# Antibody Fv variants against a Pasteurellaceae toxin

The site on this Pasteurellaceae toxin mixes aromatic and aliphatic side chains with charges of both signs, mostly on helices. A binder has to cover the nonpolar surface while leaving nearby charges paired or exposed to water. All structures and effects described here came from computation, not from experiment.

Target sequence: MYKLSAQALRDQEKLFRYSISQFGVQQTESYFADLKHILNLLADFPTMGTSAEYIRGGLRMHTHQSHTIYYRIKADHIFIVRILHNQMNHKRYI

Starting Fv: VH: QITLKESGPTLVKPTQTLTLTCTFSGFSMSDDAEVVSWIRQPPGKALEWLASIYNDDEKYNNPSLKSRLTVTKDTSKNQVVLTMTNMDPVDTATYYCARTQAGFLSGLWFAVWGQGTLVTVSS VL: DIQMTQSPSSLSTSVGDRVTITCRASQGIISNLAWYQQKPGKAPKLLIYAASTLQSGVASRFSGSGSGTDFTFTISSLQPEDVATYFCQQAVISPYTFGQGTKLEIK

Predicted structure:
């Protein structure tokens, strides 16, 4: 249904480390459960996100709490390109 | 049917460089999010993850071995190659390659394994 | 690095018995834990990933549970072909680390 890029996996590891250190285990588990749910929803409804064409052709995005998920729609899955904190300059990191 | 097979020398002298080739079928490294990993197991000991290579050529190496490991791929041949420098008797282990599921939250699960090849390092 | 500690290190029990193996992580790993079965002279086989999800083609007598730091692997009714060493593995933070294993035998 969804597949993560190598960079998106690094984004998740960084977020996990940061969240554990700042908010502890319980809040981190809750945030990541929500994030997992959103990824599954995007896989089931690929067009529910909005266009991010202004960054790159064919790119879509969906903002969840403090982070924006960037993805592409493929024939049989969505491909998660990045998961970036909303305060970052996303155009620089895509 | 997904299969993987490790090939290379089974005996290496200390200080030599080990090169192992993983040849696989049933999937292609041209596909999104495909990952192949190398894992070793010294006789009677725990498994140790060595390195992973993604379809887009991103590479992750175990930091305890980082300067000794190189992983490359040849997508057209369905091959991934591990190179490990300065071999030592403690590196004696069975070396496996595995098709790796990359999942939520950096989850690397070693889904399908090769049969493994024992590499002995001795003088 | 996240240390994975299994208990017990070995276990001998009878066909039909319920088997329980535990795995403890040195820090929280959410549910990013896998269980593997390894028979002598063979490669490991993935049984369970994400703590509780059965890999395709794996018998339903195998199950997993837990989150955070404490995880449990269960064989509901031991079969003769289940004689093996079982390993847990965390997959949340590299380097991805394995438990030392639990050797399961039939008495």
């Amino acid at each position: 249904m969804y597949k993560l890029s190598a960079q998106a996996l690094r984004d998740q590891e960084k977020l996990f480390r940061y969240s554990i250190s700042q908010f502890g285990v319980q809040q981190t588990e809750s945030y990541f459960a929500d994030l997992k749910h959103i990824l599954n929803l995007l896989a089931d409804f690929p067009t529910m996100g909005t266009s991010a064409e202004y960054i790159r052709g064919g790119l879509r995005m969906h903002t969840h709490q403090s982070h924006t998920i960037y993805y592409r729609i493929k024939a049989d899955h969505i491909f998660i390109v990045r998961i970036l904190h909303n305060q970052m300059n996303h155009k620089r990191y895509i | 049917q997904i299969t993987l097979k490790e090939s290379g020398p089974t005996l290496v002298k200390p200080t030599q460089t080990l090169t192992l080739t993983c040849t696989f079928s049933g999937f292609s490294m041209s596909d999104d999010a495909e990952v192949v990993s190398w894992i070793r197991q010294p006789p009677g000991k725990a498994l140790e993850w060595l390195a992973s290579i993604y379809n887009d050529d991103e590479k992750y190496n175990n930091p305890s071995l980082k300067s000794r490991l190189t992983v490359t791929k040849d997508t057209s041949k369905n091959q991934v190659v591990l190179t490990m420098t300065n071999m030592d008797p403690v590196d004696t282990a069975t070396y496996y390659c595995a098709r790796t599921q990359a999942g939520f939250l950096s989850g690397l699960w070693f889904a399908v394994w090769g049969q493994g090849t024992l590499v002995t390092v001795s003088s | 690095d996240i240390q994975m500690t299994q208990s017990p290190s070995s276990l001998s029990t009878s066909v039909g018995d319920r088997v329980t193996i535990t795995c403890r992580a040195s820090q929280g790993i959410i549910s990013n834990l896998a269980w593997y079965q390894q028979k002598p002279g063979k490669a490991p086989k993935l049984l369970i990933y994400a703590a509780s999800t059965l890999q395709s083609g794996v018998a339903s007598r195998f199950s997993g549970s837990g989150s955070g730091t404490d995880f449990t692997f269960t064989i509901s009714s031991l079969q003769p072909e289940d004689v093996a060493t079982y390993f847990c593995q965390q997959a949340v933070i590299s380097p991805y680390t394995f438990g030392q294993g639990t050797k399961l035998e039939i008495k």

Binder residues are marked HC (heavy chain) or LC (light chain), and unmarked residues belong to the target. Numbering runs sequentially along each chain. Each step was built on the best design so far and compared with it.

## Step 1: HC E58H/K59R

HC E58H/K59R rendered the binder more potent in predicted binding. In CDR-H2, HC H58 gave up the glutamate's salt bridge to R10, stayed against A6 and reached Q7. HC R59 lost the lysine's backbone hydrogen bond to R10, while LC S94 gained hydrogen bonds to R10 and E13. Neither mutation could be credited alone, and both were carried forward.

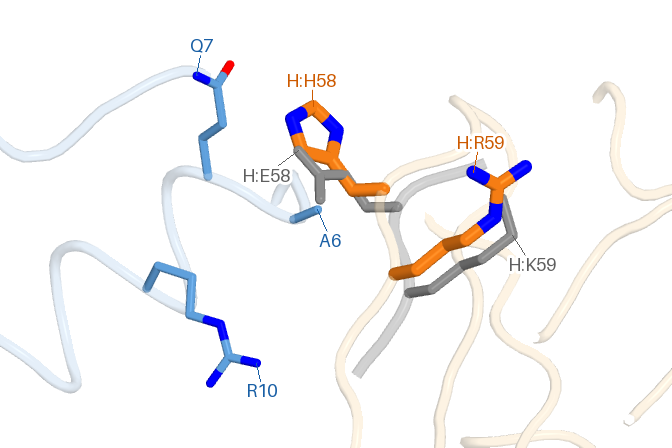
HC E58H/K59R near A6, Q7 and R10, with old side chains gray, new ones orange and target residues blue. Only one of the repeated predictions is pictured each time, with dashes for its possible hydrogen bonds; a bond that most other predictions lack is treated as absent in the text.

## Step 2: HC A33V

The HC A33V variant's modelled binding fell far below that of the best design so far. The CDR-H1 alanine had rested against K3, whereas valine met L4 and S5, and contacts elsewhere with A6, L9 and R10 were lost. The branched side chain may have been too bulky here, and alanine stayed.

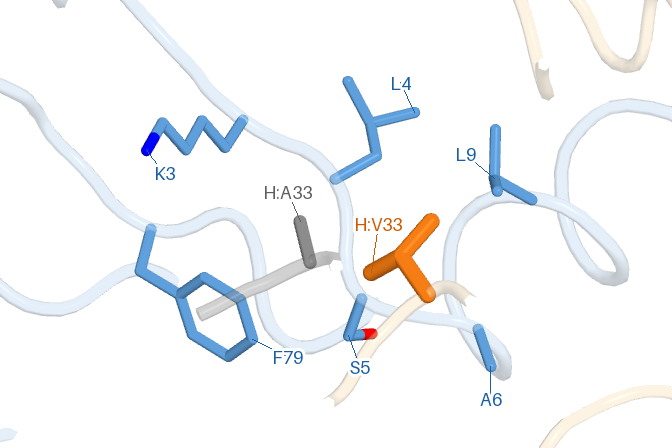
HC A33V among target K3, L4, S5 and F79.

## Step 3: HC Y54F/H58D

As for HC Y54F/H58D, the binder was predicted to bind about as well as before. HC F54 kept the ring's contacts with A6 and L9, and HC D58 exchanged the Q7 contact for a salt bridge to R10. Restoring that charge pair brought no net benefit in this combination, and neither mutation was kept.

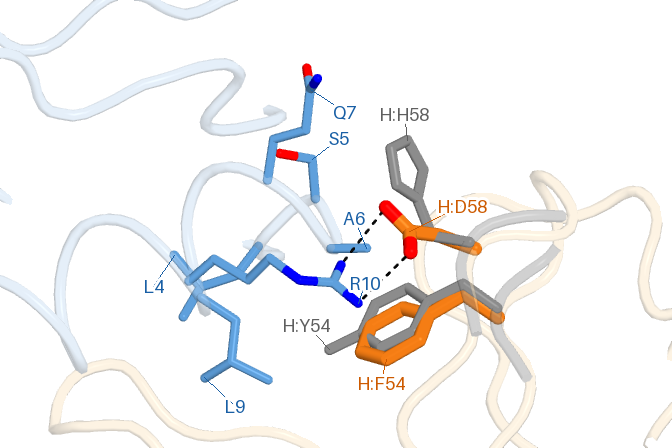
HC Y54F/H58D beside target A6, Q7, L9 and R10.

## Step 4: LC V92K/I93Y

In this binder, LC V92K/I93Y did not appreciably alter computed binding. In CDR-L3, LC K92 still lay against F16, while LC Y93 kept E13 and R17 but lost F16. Heavy-chain contacts showed both gains and losses, which may have balanced out. The pair was set aside.

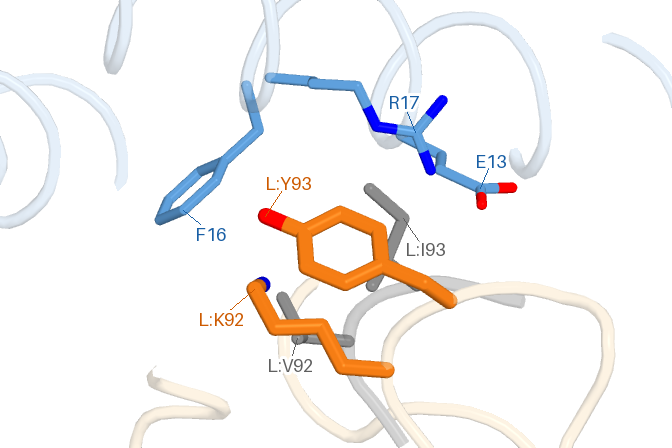
LC V92K/I93Y facing target E13, F16 and R17.

## Step 5: HC D56Q/G103P

Given HC D56Q/G103P, the model expected diminished binding. HC D56 in CDR-H2 had only grazed A6, and glutamine found no lasting partner. HC P103 in CDR-H3 gained a main-chain hydrogen bond with L4 that glycine had lacked. These contacts did not explain the decline, though proline may have constrained the loop. Both mutations were dropped.

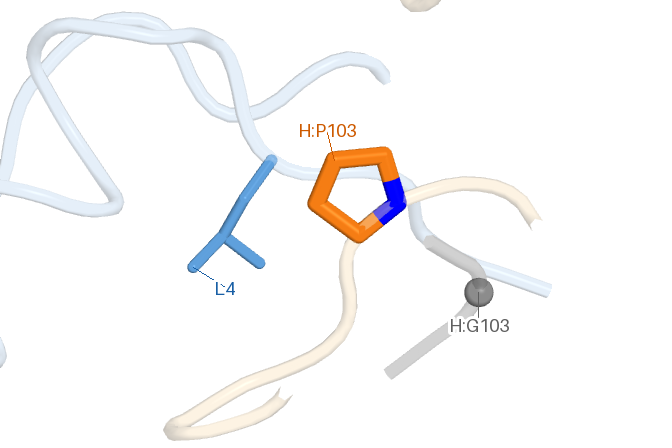
HC G103P near target L4, with the old binder laid onto the new pose.

## Step 6: HC D32H/H58Y

With HC D32H/H58Y, the binder appeared in the model to bind far less tightly. HC D32 in CDR-H1 had formed a salt bridge with K74, hydrogen-bonded to H77 and leaned on H77 and F79. Histidine retained only F79. HC Y58 moved from A6 and Q7 to R10, and the pose shifted. Losing the carboxylate was a plausible cause, though not an isolated one. Neither mutation was kept.

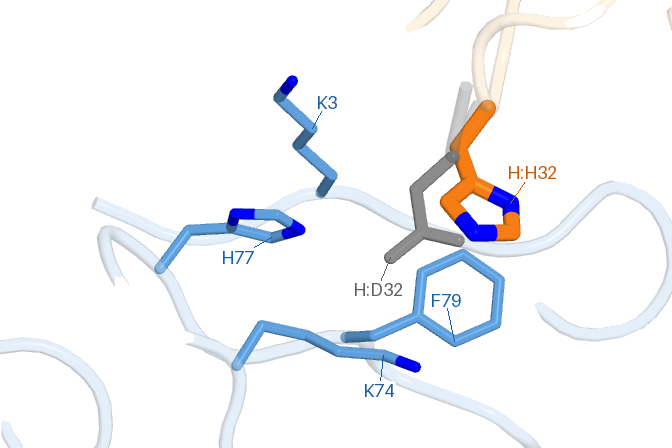
HC D32H near target K3, K74, H77 and F79.

## Step 7: HC T100V/W109R

HC T100V/W109R made the Fv a more potent binder in the prediction. Neither CDR-H3 position held a stable target contact before or after. Nearby, HC F104 gained Q12 and I83, while other binder residues lost contacts with A6, L9 and F32. The benefit may have been indirect, through the shape of the loop. Both mutations were carried forward.

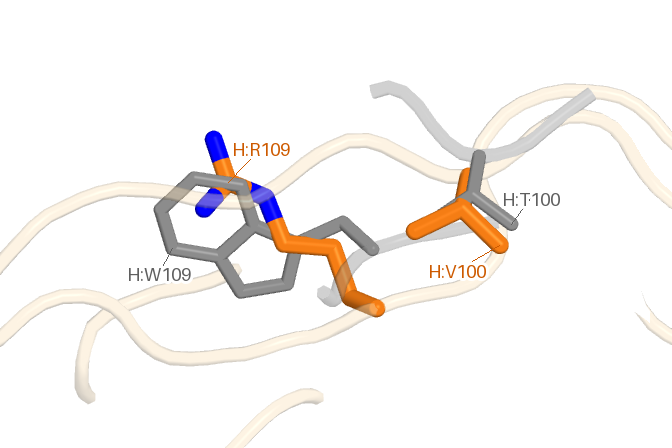
HC T100V/W109R, with no target residue close enough to draw.

## Step 8: LC I93F

The LC I93F variant outperformed the best design so far in predicted binding. Phenylalanine kept isoleucine's contacts with E13, F16 and R17 and extended to I20. HC F104 and HC L105 also closed onto F16, suggesting fuller coverage of this nonpolar patch. The tyrosine in step 4, paired with LC V92K, had instead lost F16. LC I93F was carried forward.

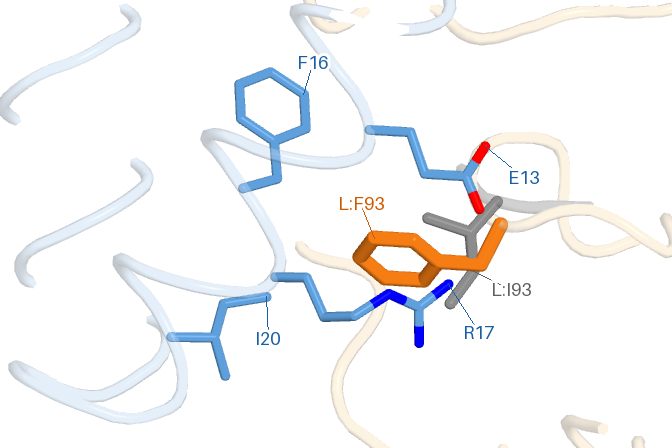
LC I93F against target E13, F16, R17 and I20.

## Step 9: HC Y54K

After HC Y54K, the binder ended up with worse predicted binding. Lysine retained A6 but lost L9, and HC H58 lost Q7. A flexible, charged chain probably covered the leucine less well than a flat ring, and tyrosine stayed.

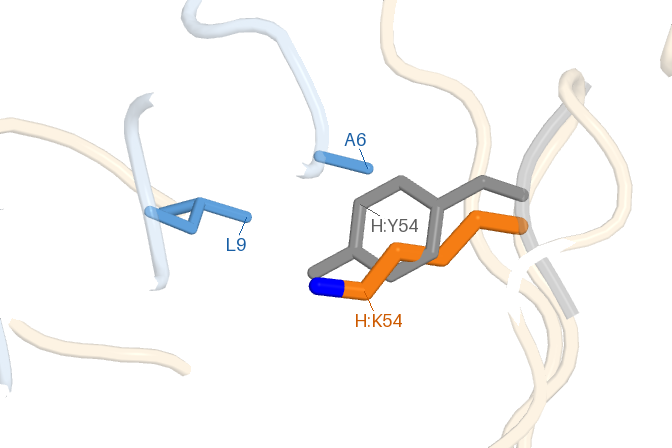
HC Y54K beside target A6 and L9.

## Step 10: LC V92I

In this binder, LC V92I left modelled binding essentially unchanged. Isoleucine remained on F16 and, being a carbon larger, also touched Q12. The added contact brought no evident advantage, so valine stayed.

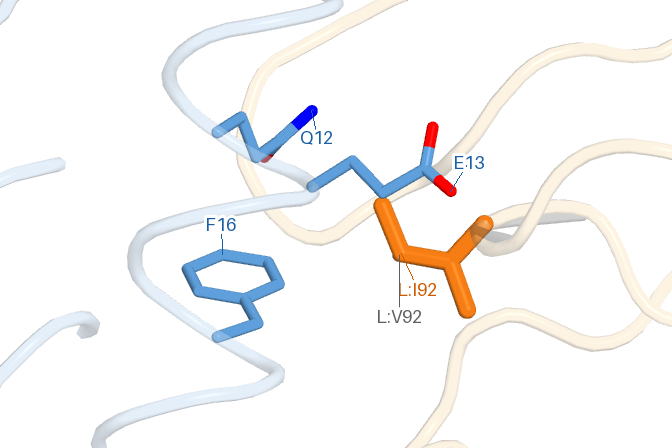
LC V92I near target Q12, E13 and F16.

## Step 11: HC Y54F

Given HC Y54F alone, the model expected much the same binding. Phenylalanine covered A6 and L9 as tyrosine had. Together with step 9, this suggested that the ring mattered and its hydroxyl was dispensable. The mutation was not kept.

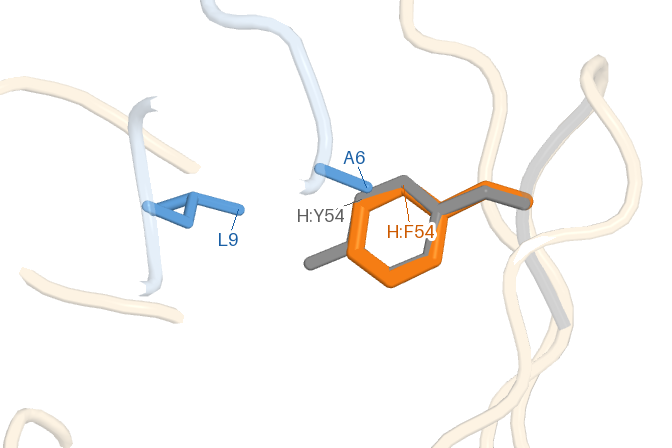
HC Y54F beside target A6 and L9.

## Step 12: HC D32K/Y60E

With HC D32K/Y60E, the binder was predicted to hold the target less tightly. HC K32 lost K74 and H77, keeping only F79. In CDR-H2, HC E60 gave up tyrosine's contact with R10 and sat near the similarly charged E13. A new salt bridge from HC D56 to R10 apparently did not compensate. Either mutation could have been responsible, and both were dropped.

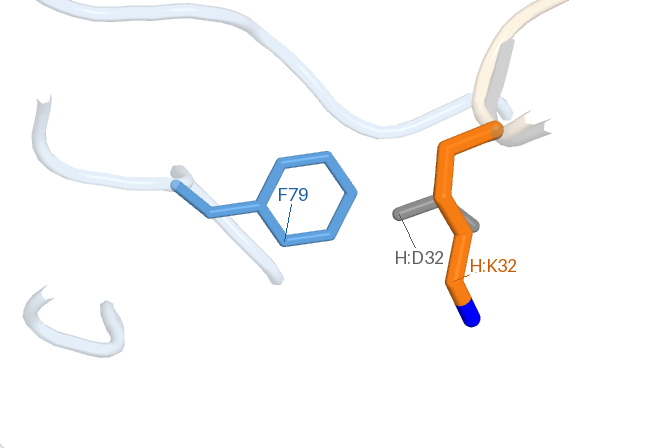
HC D32K near target F79, with the old binder laid onto the new pose.

## Step 13: HC Y60R

HC Y60R rendered the binder neither more nor less potent in computed binding. Arginine lay against R10, as tyrosine had, and added a salt bridge to E13. Repulsion from R10 may have offset that attraction. Tyrosine stayed.

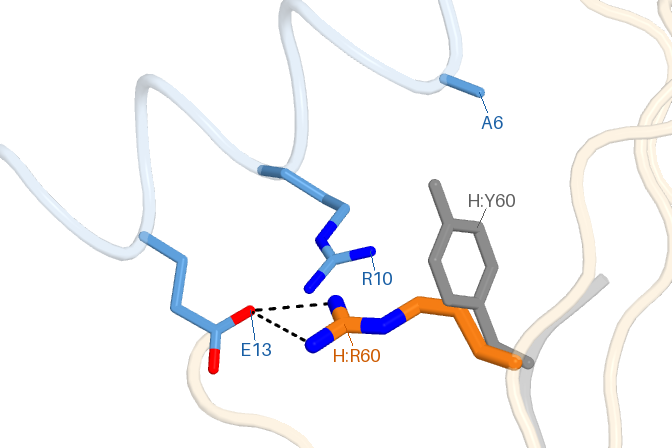
HC Y60R near target A6, R10 and E13.

## Step 14: HC Y60H

The HC Y60H variant's predicted binding paralleled that of the best design so far. The smaller ring stayed against R10 and added a hydrogen bond to it, without evident benefit. It was not kept.

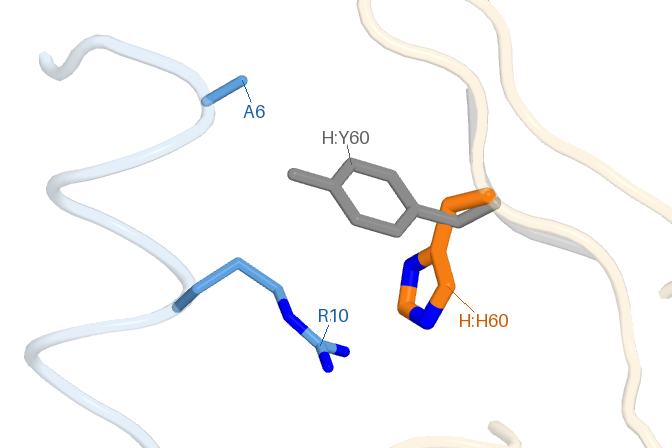
HC Y60H near target A6 and R10.

## Step 15: HC Y60D

As for HC Y60D, modelled binding ended up about where it had been. Aspartate lost R10 and made no persistent target contact, and HC H58 lost Q7. The tyrosine therefore seemed to contribute little, although it remained in the design.

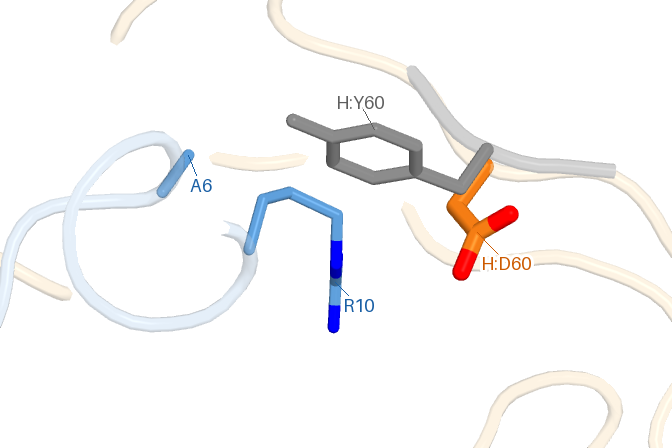
HC Y60D near target A6 and R10.

## Step 16: LC N32T/V92I

In this binder, LC N32T/V92I made little difference to predicted binding. LC N32 in CDR-L1 had only brushed F16, and threonine lost that marginal contact. LC I92 again touched Q12 as well as F16. Neither mutation was kept.

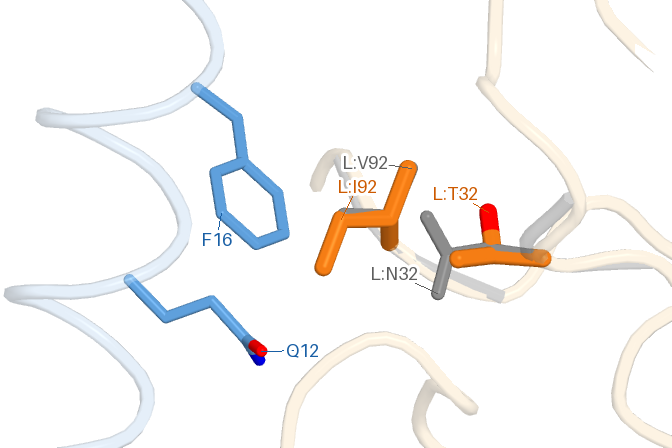
LC N32T/V92I near target Q12 and F16.

## Step 17: HC L105F/LC S94K

Given HC L105F/LC S94K, the model expected weaker binding. HC F105 kept leucine's contacts and added E29, while LC K94 added a salt bridge to E13. However, HC F104 lost F16, LC F93 lost I20 and HC Y60 lost R10. The larger side chains may have disturbed their neighbours' packing, and both were dropped.

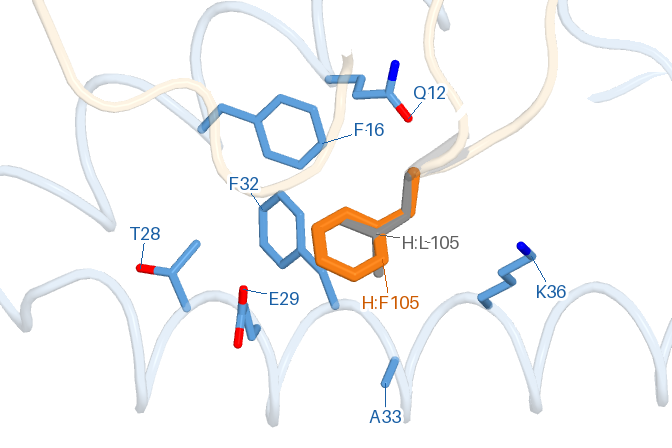
HC L105F among target Q12, F16, E29, F32 and A33.

## Step 18: HC D32F/D56S

With HC D32F/D56S, the binder was computed to bind far less tightly. The variant could not be placed reliably on the target, so its contacts were unknown. HC D56 had been peripheral, which made loss of the HC D32 carboxylate, the partner of K74 and H77, the likelier cause. Neither mutation was kept.

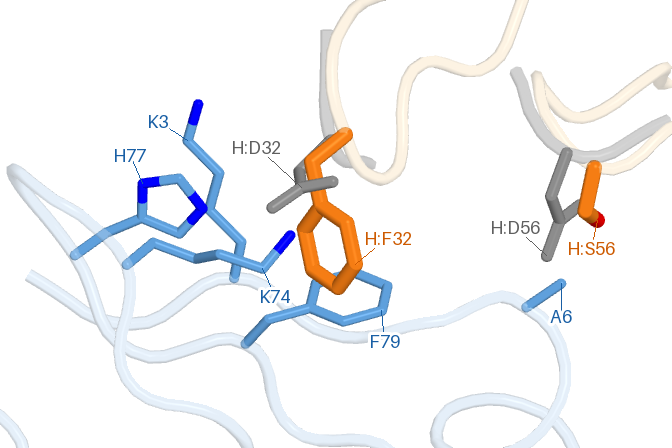
HC D32F/D56S near target A6, K74, H77 and F79, with the variant laid onto the earlier design's pose.

## HC E58H/K59R/T100V/W109R with LC I93F

The best design overall combined the mutations of steps 1, 7 and 8. Its predicted binding was far better than that of the starting Fv, and its interface was modelled with confidence.

Final Fv: VH: QITLKESGPTLVKPTQTLTLTCTFSGFSMSDDAEVVSWIRQPPGKALEWLASIYNDDHRYNNPSLKSRLTVTKDTSKNQVVLTMTNMDPVDTATYYCARVQAGFLSGLRFAVWGQGTLVTVSS VL: DIQMTQSPSSLSTSVGDRVTITCRASQGIISNLAWYQQKPGKAPKLLIYAASTLQSGVASRFSGSGSGTDFTFTISSLQPEDVATYFCQQAVFSPYTFGQGTKLEIK

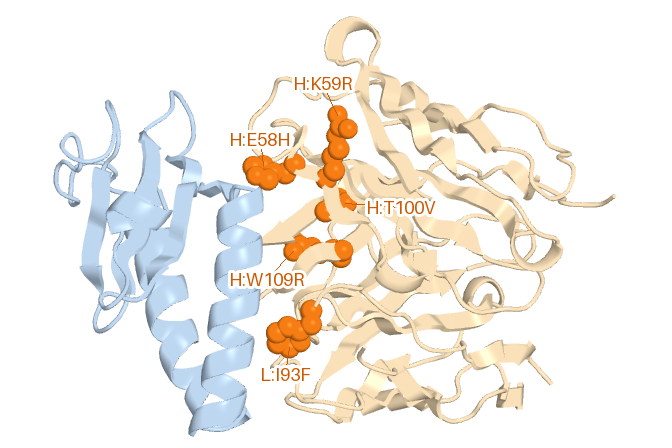
The whole final complex, with the target pale blue, the binder pale orange and side chains that differ from the start as orange spheres.

## What the predictions favored

The predictions favored nonpolar coverage around target F16 and F32. HC F104, never varied, reached both and extended to L35, L39 and I83. Leucine at HC 105 sat alongside it, and phenylalanine at LC 93 spanned F16 and I20. Elsewhere, the preferred side chains were an aromatic ring at HC 54 against L9, a small alanine at HC 33, and aspartate at HC 32 facing K74 and H77. HC H58/R59 and HC V100/R109 were favored as pairs, while HC 60 and LC 92 tolerated several side chains.

The predictions argued against valine at HC 33, lysine at HC 54, and the pairs HC D56Q/G103P and HC L105F/LC S94K. Every variant lacking HC D32 also fared worse, although each carried a second mutation. New salt bridges to R10 or E13 did not accompany any predicted gain, and were not worth trading for existing nonpolar packing.